# Design review of a minibinder for Arc2

The starting design was a 63-residue minibinder that laid two helices against a largely helical face of Activity-regulated cytoskeleton associated protein 2 (Arc2) from Schizophora. All structures and outcomes here were computed, and none was tested by experiment.

Target sequence: MTQMSDEQFRIFIETIKSLGPIKEEPPSKGSFSNCTVRFSGQRDHDAVDEFINAVETYKEVEGISDKDALKGLPLLFKSIAVVWWKGVRRDAKTWSDALQLLRDHFSPTKPSYQIYMEIFETKQSYDEVIDSFICKQRALLAKLPEGRHDEETELDFIYGLMQPKYRESIPRHEVKTFRELLDRGRTVERTRH

Starting binder sequence: MSERDPADDLADWIVDAFQRIILEAYNAGKRNPDNPDDSPEKIEDAIEAVIEAYRALREQRRS

Predicted complex (target, then binder):
């Protein structure tokens, strides 16, 4: 009568553990297979942010689990991003890790001083409509740490950079919000053409 | 422009202050392209000083 050796039993147990039952989790409903969003590896904060936002939206709408999203993420890469992912994928243990690695490599956080320099480097362009100018400047301000400046401060920053033709018709003390500033600026443009 | 609005003066002040920081950083880099005198730390310190001064001026005018 032959008994299984201790080594054979250990191998058998390890084999069974490697085959272990599928963990019961809610089944993923979708994948990135039909997603048309792509990232080619631009080193551009706005391009990376747009890619990540689109992917997160698609993932949420399609009910893709974090595990399946992490596995499927390389389907969305092209060019330089494919090569990059092959180099770093082993460091991405979670979906959050993968997104952080992507931001770190292709969209490093600018120091705050660089953001301030971008804000104040250029006044409103001569032909720039008020909506475009305010939108652009508020996007820059949003790159600063959240809550860094209240709306009054941000209005002072932006108002000081506006073209004289708007400031002549819009005394600073008459506006307390960006909505008010935009409404007044649009009125100036309508009356001046 | 009519009589100076104190809030207009504050907006002009902050823009002028930041643009002076930018000009000095540019001039320092031009004098010595590898110049450590225009280090990021000096620029950041100047910016923080301007923001603190702005906040103090704003609080003074609100009282």
């Amino acid at each position: 009568m032959t008994q299984m050796s201790d080594e054979q039993f250990r191998i058998f147990i390890e084999t069974i553990k490697s085959l272990g039952p599928i963990k019961e989790e809610p089944p993923s409903k979708g994948s990135f297979s039909n997603c048309t969003v792509r990232f080619s590896g631009q080193r551009d904060h706005d391009a990376v942010d747009e890619f990540i936002n689109a992917v997160e939206t698609y993932k949420e709408v399609e009910g893709i689990s974090d595990k399946d999203a992490l596995k499927g993420l390389p389907l969305l890469f092209k060019s330089i991003a494919v090569v990059w992912w092959k180099g770093v994928r082993r460091d991405a243990k979670t979906w959050s890790d993968a997104l952080q690695l992507l931001r770190d490599h292709f969209s490093p956080t600018k120091p705050s001083y660089q953001i301030y320099m971008e804000i104040f480097e250029t006044k409103q362009s001569y032909d720039e409509v008020i909506d475009s100018f305010i939108c652009k400047q508020r996007a820059l301000l949003a790159k600063l740490p959240e809550g860094r400046h209240d709306e009054e401060t941000e209005l002072d920053f932006i108002y000081g950079l506006m073209q004289p033709k708007y400031r002549e018709s819009i005394p600073r003390h008459e506006v307390k919000t960006f909505r008010e500033l935009l409404d007044r600026g649009r009125t100036v443009e309508r009356t001046r053409h | 422009m009519s009589e100076r609005d104190p809030a207009d003066d504050l907006a002009d002040w902050i823009v002028d202050a930041f643009q002076r920081i930018i000009l000095e950083a540019y001039n320092a880099g031009k004098r010595n392209p590898d110049n450590p005198d225009d280090s990021p730390e000096k620029i950041e310190d100047a910016i923080e000083a301007v923001i603190e001064a702005y906040r103090a001026l704003r609080e003074q005018r609100r009282s």

The binder's first helix ran from the target's R172 and Y159, across F157 and F120, to M117. Its second helix returned from the target's Y113 and Y116 toward R148, E152 and D156. Each trial made substitutions in the parent sequence, the best binder up to that point.

Trial 1. D5T, I43L and Y54W made the design far less likely to bind, by the model, and left no reliable pose. In the parent, D5 had hydrogen-bonded to the target's H173, I43 had rested on Y113, and Y54 had hydrogen-bonded to D156. Tryptophan is bulkier and lacks tyrosine's hydroxyl, a possible cause that the trial did not isolate.

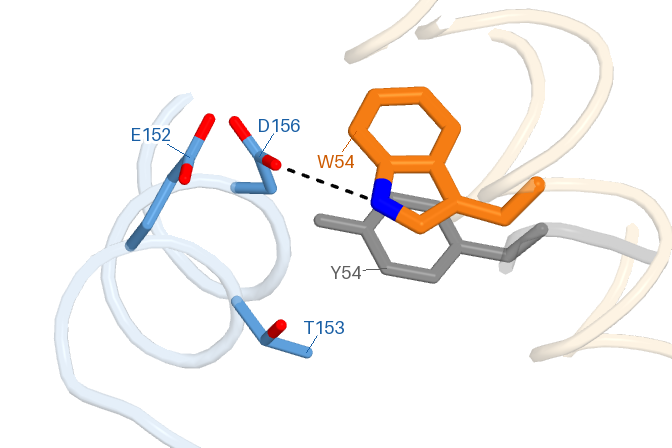
Y54W beside the target's E152, T153 and D156, with the old side chain gray, the new one orange and target residues blue. Only one of the repeated predictions is pictured each time, with dashes for its possible hydrogen bonds; only those that persist from model to model count as bonds in the text.

Trial 2. With A7Y, P40I and I51W, the modelled interaction got weaker. The new side chains kept the old partners, and Y7 also reached the target's H173. However, the binder's E48 and R55 both lost hold of the target's R148, perhaps because the large W51 between them disturbed the local fit.

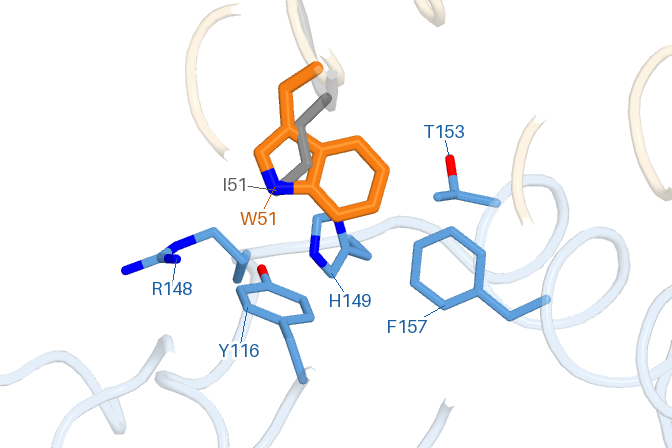
I51W among the target's Y116, R148, H149 and F157.

Trial 3. D5E, F18M and R55L left the predicted binding about the same. E5 still touched the target's H173 but lost the hydrogen bonds, M18 kept F120 but not Y116, and L55 gave up the bond to the R148 backbone. New packing, including the binder's A11 against the target's Y159, may have compensated. The parent stayed.

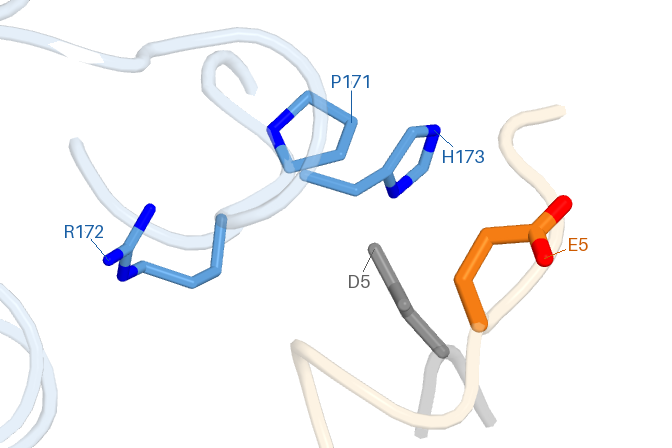
D5E next to the target's P171, R172 and H173.

Trial 4. After Q19V, I43Y and R62K, the model found binding much less likely and could not place the binder with confidence. Valine could not replace Q19's side-chain hydrogen bond to the target's F120 backbone, and tyrosine may have crowded the target's Y113. Lysine at least kept the charge with which R62 had paired with the target's E152.

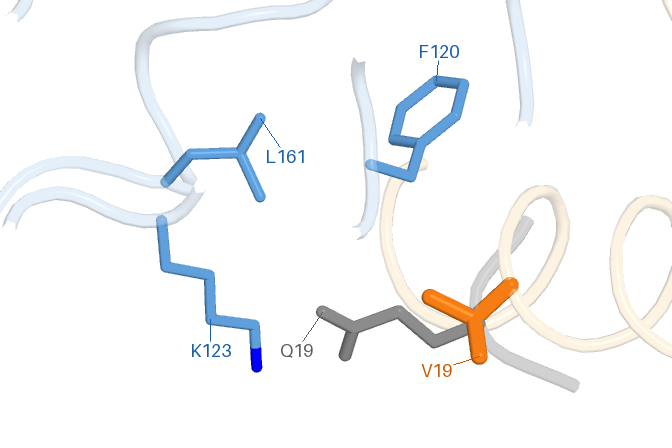
Q19V near the target's F120, K123 and L161.

Trial 5. D8F, A11E and I51D weakened the modelled interaction sharply, and no dependable pose emerged. F8 removed the carboxylate that had bonded to the target's Y159. E11 put an acid where alanine had touched the target's D156, inviting repulsion, and D51 put another where isoleucine had packed on Y116 and H149.

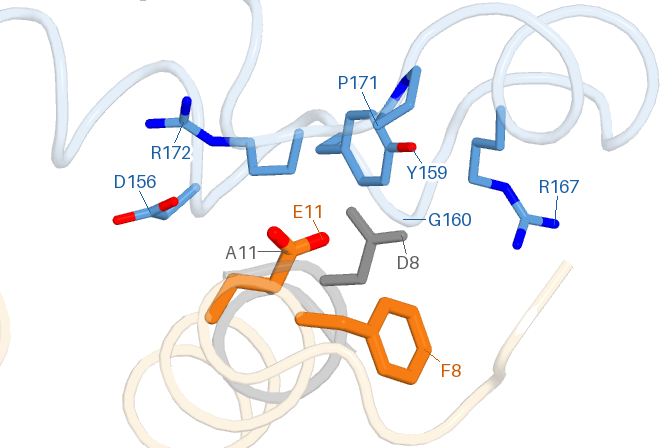
A11E and D8F with the target's D156, Y159, R167 and R172.

Trial 6. A7G, I14V and I22V made the design more likely to bind, by the model. G7 only grazed the target's R172, while V14 kept F157 and V22 kept M117, F120 and E121. The binder's V15 gained contact with F157 and its A25 with M117, suggesting that smaller side chains let the first helix settle closer. This became the parent sequence.

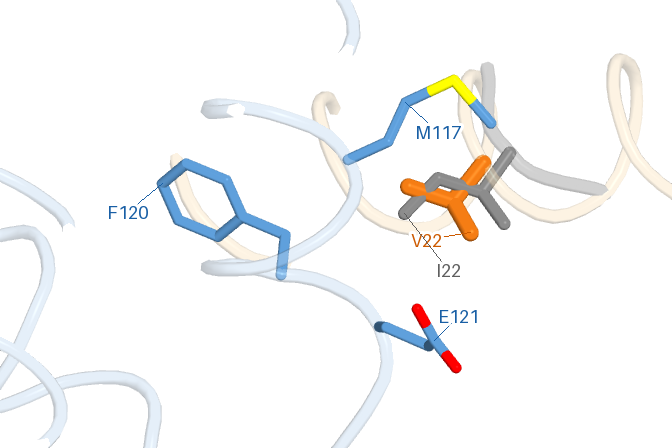
I22V against the target's M117, F120 and E121.

Trial 7. Y26R, R61L and R62N strengthened the modelled interaction and were carried forward. Y26 had made no lasting contact, whereas R26 formed a salt bridge with the target's E121. Position 61 stayed off the target, and N62 held E152 by a hydrogen bond instead of a salt bridge. The binder's R58 also traded the target's D150 for D156. The E121 pairing was a plausible source of the gain, though not tested alone.

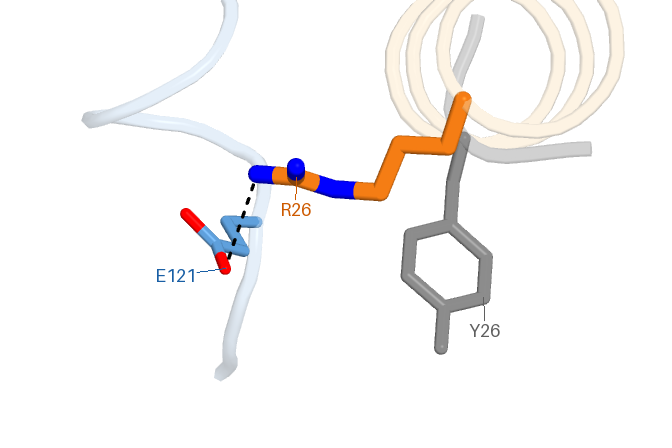
Y26R and the target's E121.

Trial 8. With A11N, F18L and Y54P, predicted binding fell steeply and the pose became uncertain. N11 added bulk close to the target's G160, and L18 removed a ring that had packed on Y116, F120 and F157. Proline erased Y54's hydrogen bonds to the target's T153 and D156 and probably distorted the second helix.

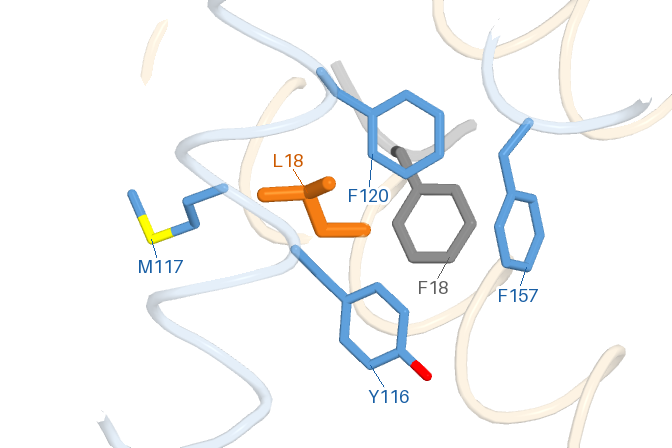
F18L among the target's Y116, M117, F120 and F157.

Trial 9. D8R, G29M and R55L produced no clear change in the modelled interaction, so the parent was kept. R8 still packed on the target's Y159, but lost D8's hydrogen bonds and sat near the like-charged R167. The binder's D5 released H173, L55 released R148, and M29 stayed clear of the target. Added packing on the target's F157, F120 and M117 may have offset these losses.

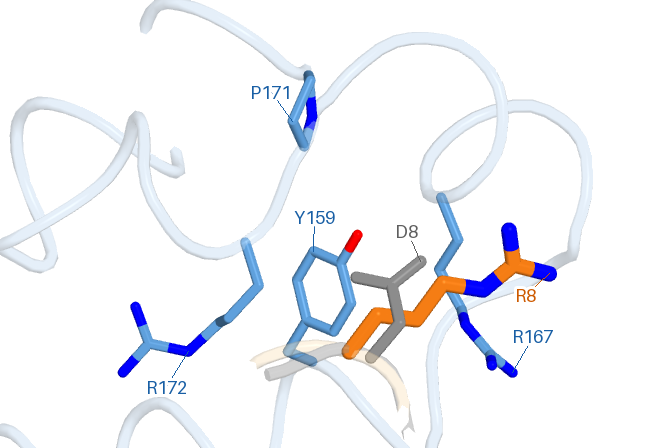
D8R beside the target's Y159, R167 and R172.

Trial 10. F18M, A28R and G29M left the design about as likely to bind, by the model, and were not adopted. Positions 28 and 29 made no steady contact before or after. M18 held the target's F120 while losing Y116 and F157, which suggested that a flexible hydrophobic chain could stand in for the ring.

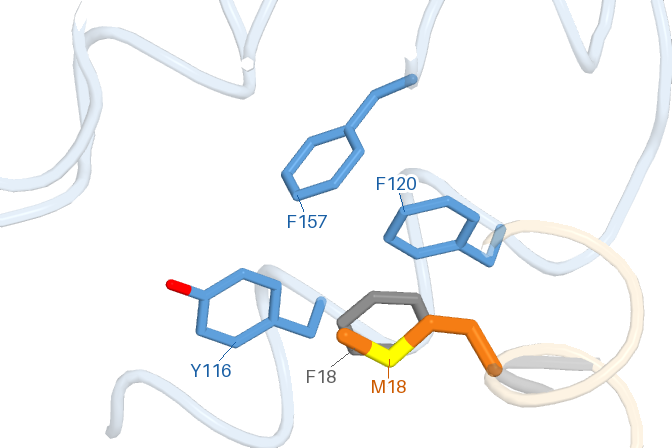
F18M with the target's Y116, F120 and F157.

Trial 11. The modelled interaction got weaker with D5E, I43M and I51L. L51 kept the same partners, and M43 added the target's M117 to Y113. The longer E5 lost its hydrogen bonds, and the binder's D8 moved from the target's Y159 and R167 toward H173. That shift may have mattered, although trial 3 had tolerated both D5E and the loss of D8's contact with Y159.

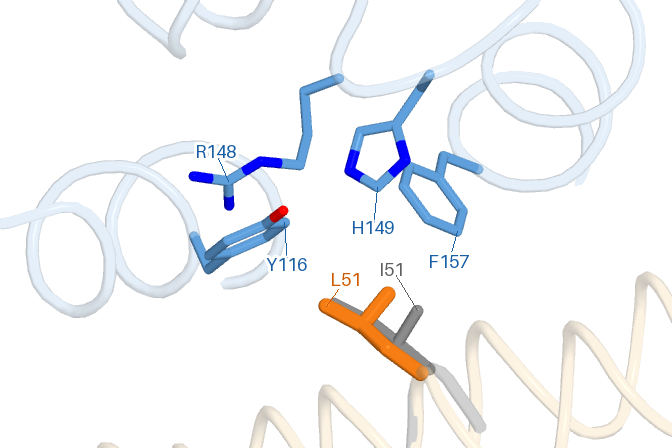
I51L near the target's Y116, R148, H149 and F157.

Trial 12. A11E, Q19S and I51R left the design far less likely to bind, by the model, with no trustworthy pose. E11 again brought an acid near the target's D156, and serine was probably too short to reach the F120 backbone as Q19 had. R51 put a positive charge into a packing site beside the target's R148.

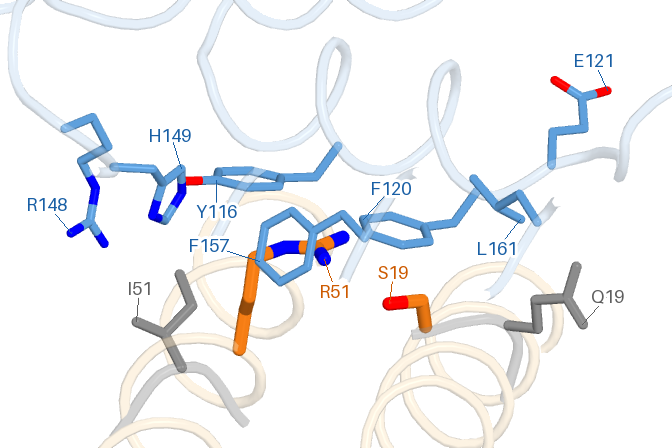
Q19S and I51R, laid onto the earlier design's pose, near the target's Y116, F120, R148 and H149.

Trial 13. D8E, F18M and I51L neither strengthened nor weakened the modelled interaction appreciably, and the parent stood. E8 exchanged D8's hydrogen bonds for a salt bridge with the target's R167. M18 again kept only F120, and L51 preserved the packing on Y116 and H149. The binder's E48 and R55 both lost the target's R148, so that loss alone probably did not explain trial 2.

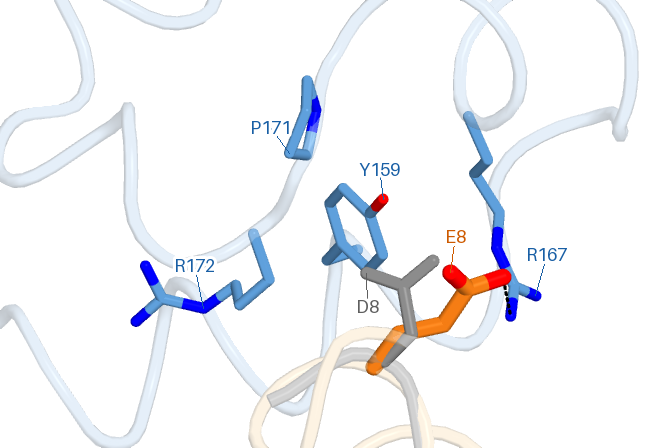
D8E alongside the target's Y159, R167 and R172.

Trial 14. D5N, F18L and R58K lowered the predicted likelihood of binding. K58 kept the salt bridges to the target's E152 and D156, but L18 lost Y116 and N5 lost its hydrogen bonds. As in trial 11, the binder's D8 left the target's Y159 and R167 for H173, hinting that aspartate at position 5 helped hold this end in place.

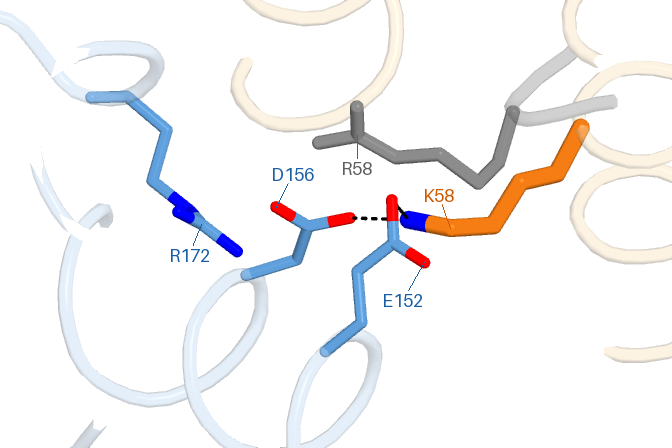
R58K facing the target's E152, D156 and R172.

Trial 15. With D8F, F18Y and I43V, the modelled interaction became much weaker. F8 packed on the target's Y159 and R167 without hydrogen bonds. Y18 left Y116 and F157 and bonded to E121, possibly because its hydroxyl suited the hydrophobic patch poorly. The shorter V43 still touched the target's Y113, but the binder's P40 no longer did.

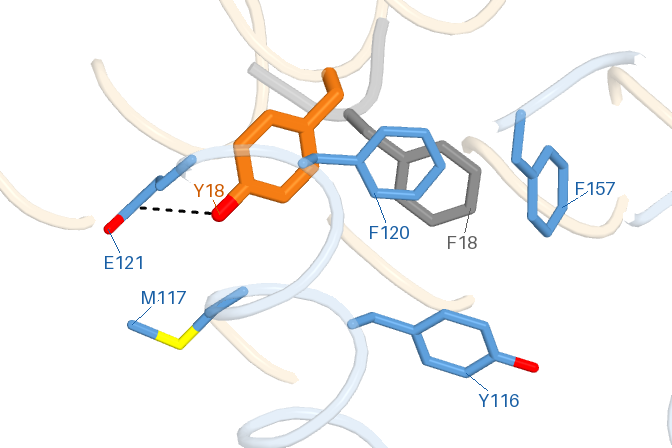
F18Y among the target's Y116, F120, E121 and F157.

Trial 16. P40F, Y54W and R55M cut the predicted chance of binding severely and gave no credible pose. R55's bond to the target's R148 had been dispensable before, so suspicion fell on the larger rings. F40 replaced a compact proline against the target's Y113, and W54 again removed the hydroxyl beside T153 and D156.

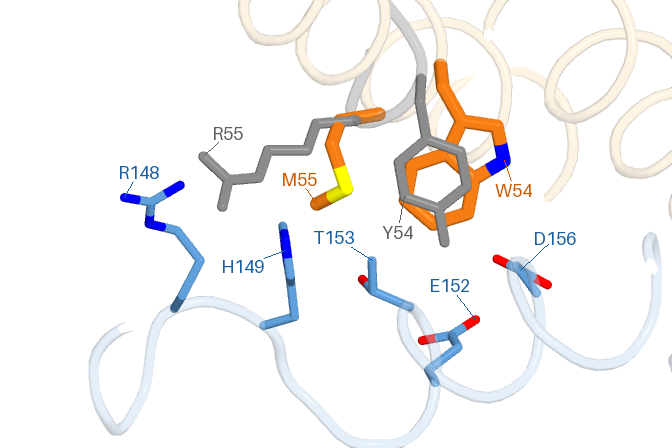
Y54W and R55M near the target's R148, T153 and D156.

Trial 17. D8W, D12L and V15W made binding far less likely, by the model, which settled on no firm pose. The first two removed the acids facing the target's Y159 and R167, including D12's salt bridge. W15 probably overfilled the space that valine had occupied against the target's F120, G160 and L161.

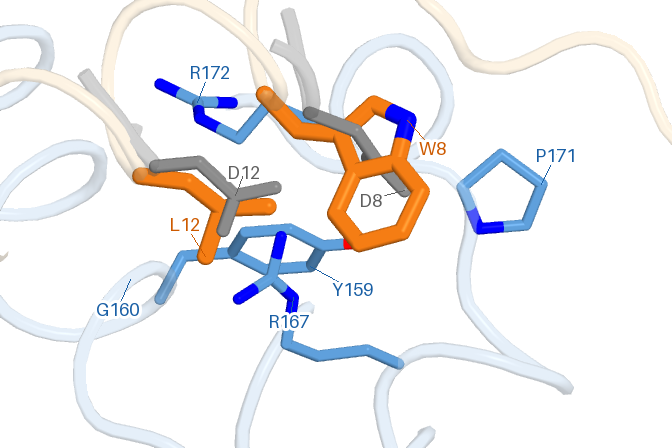
D8W and D12L, laid onto the earlier design's pose, by the target's Y159, R167 and R172.

The best design overall came from trial 7 and carried A7G, I14V, I22V, Y26R, R61L and R62N. Its interface was predicted with confidence, and its modelled interaction was stronger than the starting design's.

Final binder sequence: MSERDPGDDLADWVVDAFQRIVLEARNAGKRNPDNPDDSPEKIEDAIEAVIEAYRALREQLNS

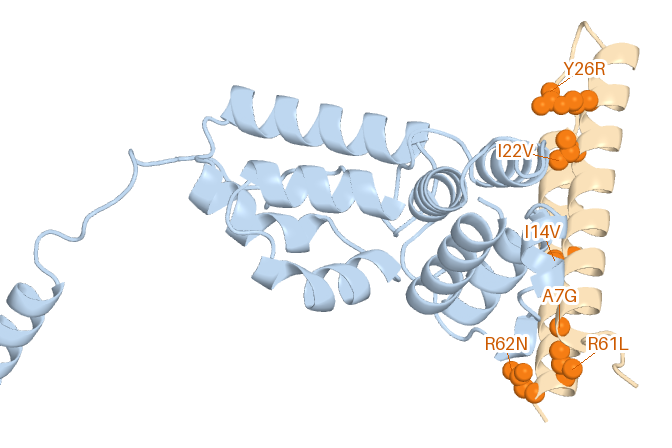
The final complex, with the target pale blue, the binder pale orange and the side chains that differ from the start as orange spheres.

The predictions favored a closely fitted hydrophobic center, although substitutions always came in groups, so preferences at single positions remain inferences. On the binder, this meant compact valines at 14, 15 and 22 against the target's F157, F120 and M117, with phenylalanine or methionine at 18. It also meant isoleucine at 43 and 47 against the target's Y113, and isoleucine or leucine at 51 against Y116 and H149.

Around that center, the favored binder used Y54 to bond with the target's T153 and D156, and Q19 to reach the F120 backbone. Its R26 met the target's E121, its R58 met E152 and D156, and its aspartates at 5, 8 and 12 faced H173, Y159 and R167. Positions 28, 29 and 55 tolerated change, and 8 accepted glutamate or arginine. The predictions argued against aromatic rings at 8, anything larger than alanine at 11, tryptophan at 15, tyrosine at 18, charge or extra bulk at 51, and replacing Q19 or Y54.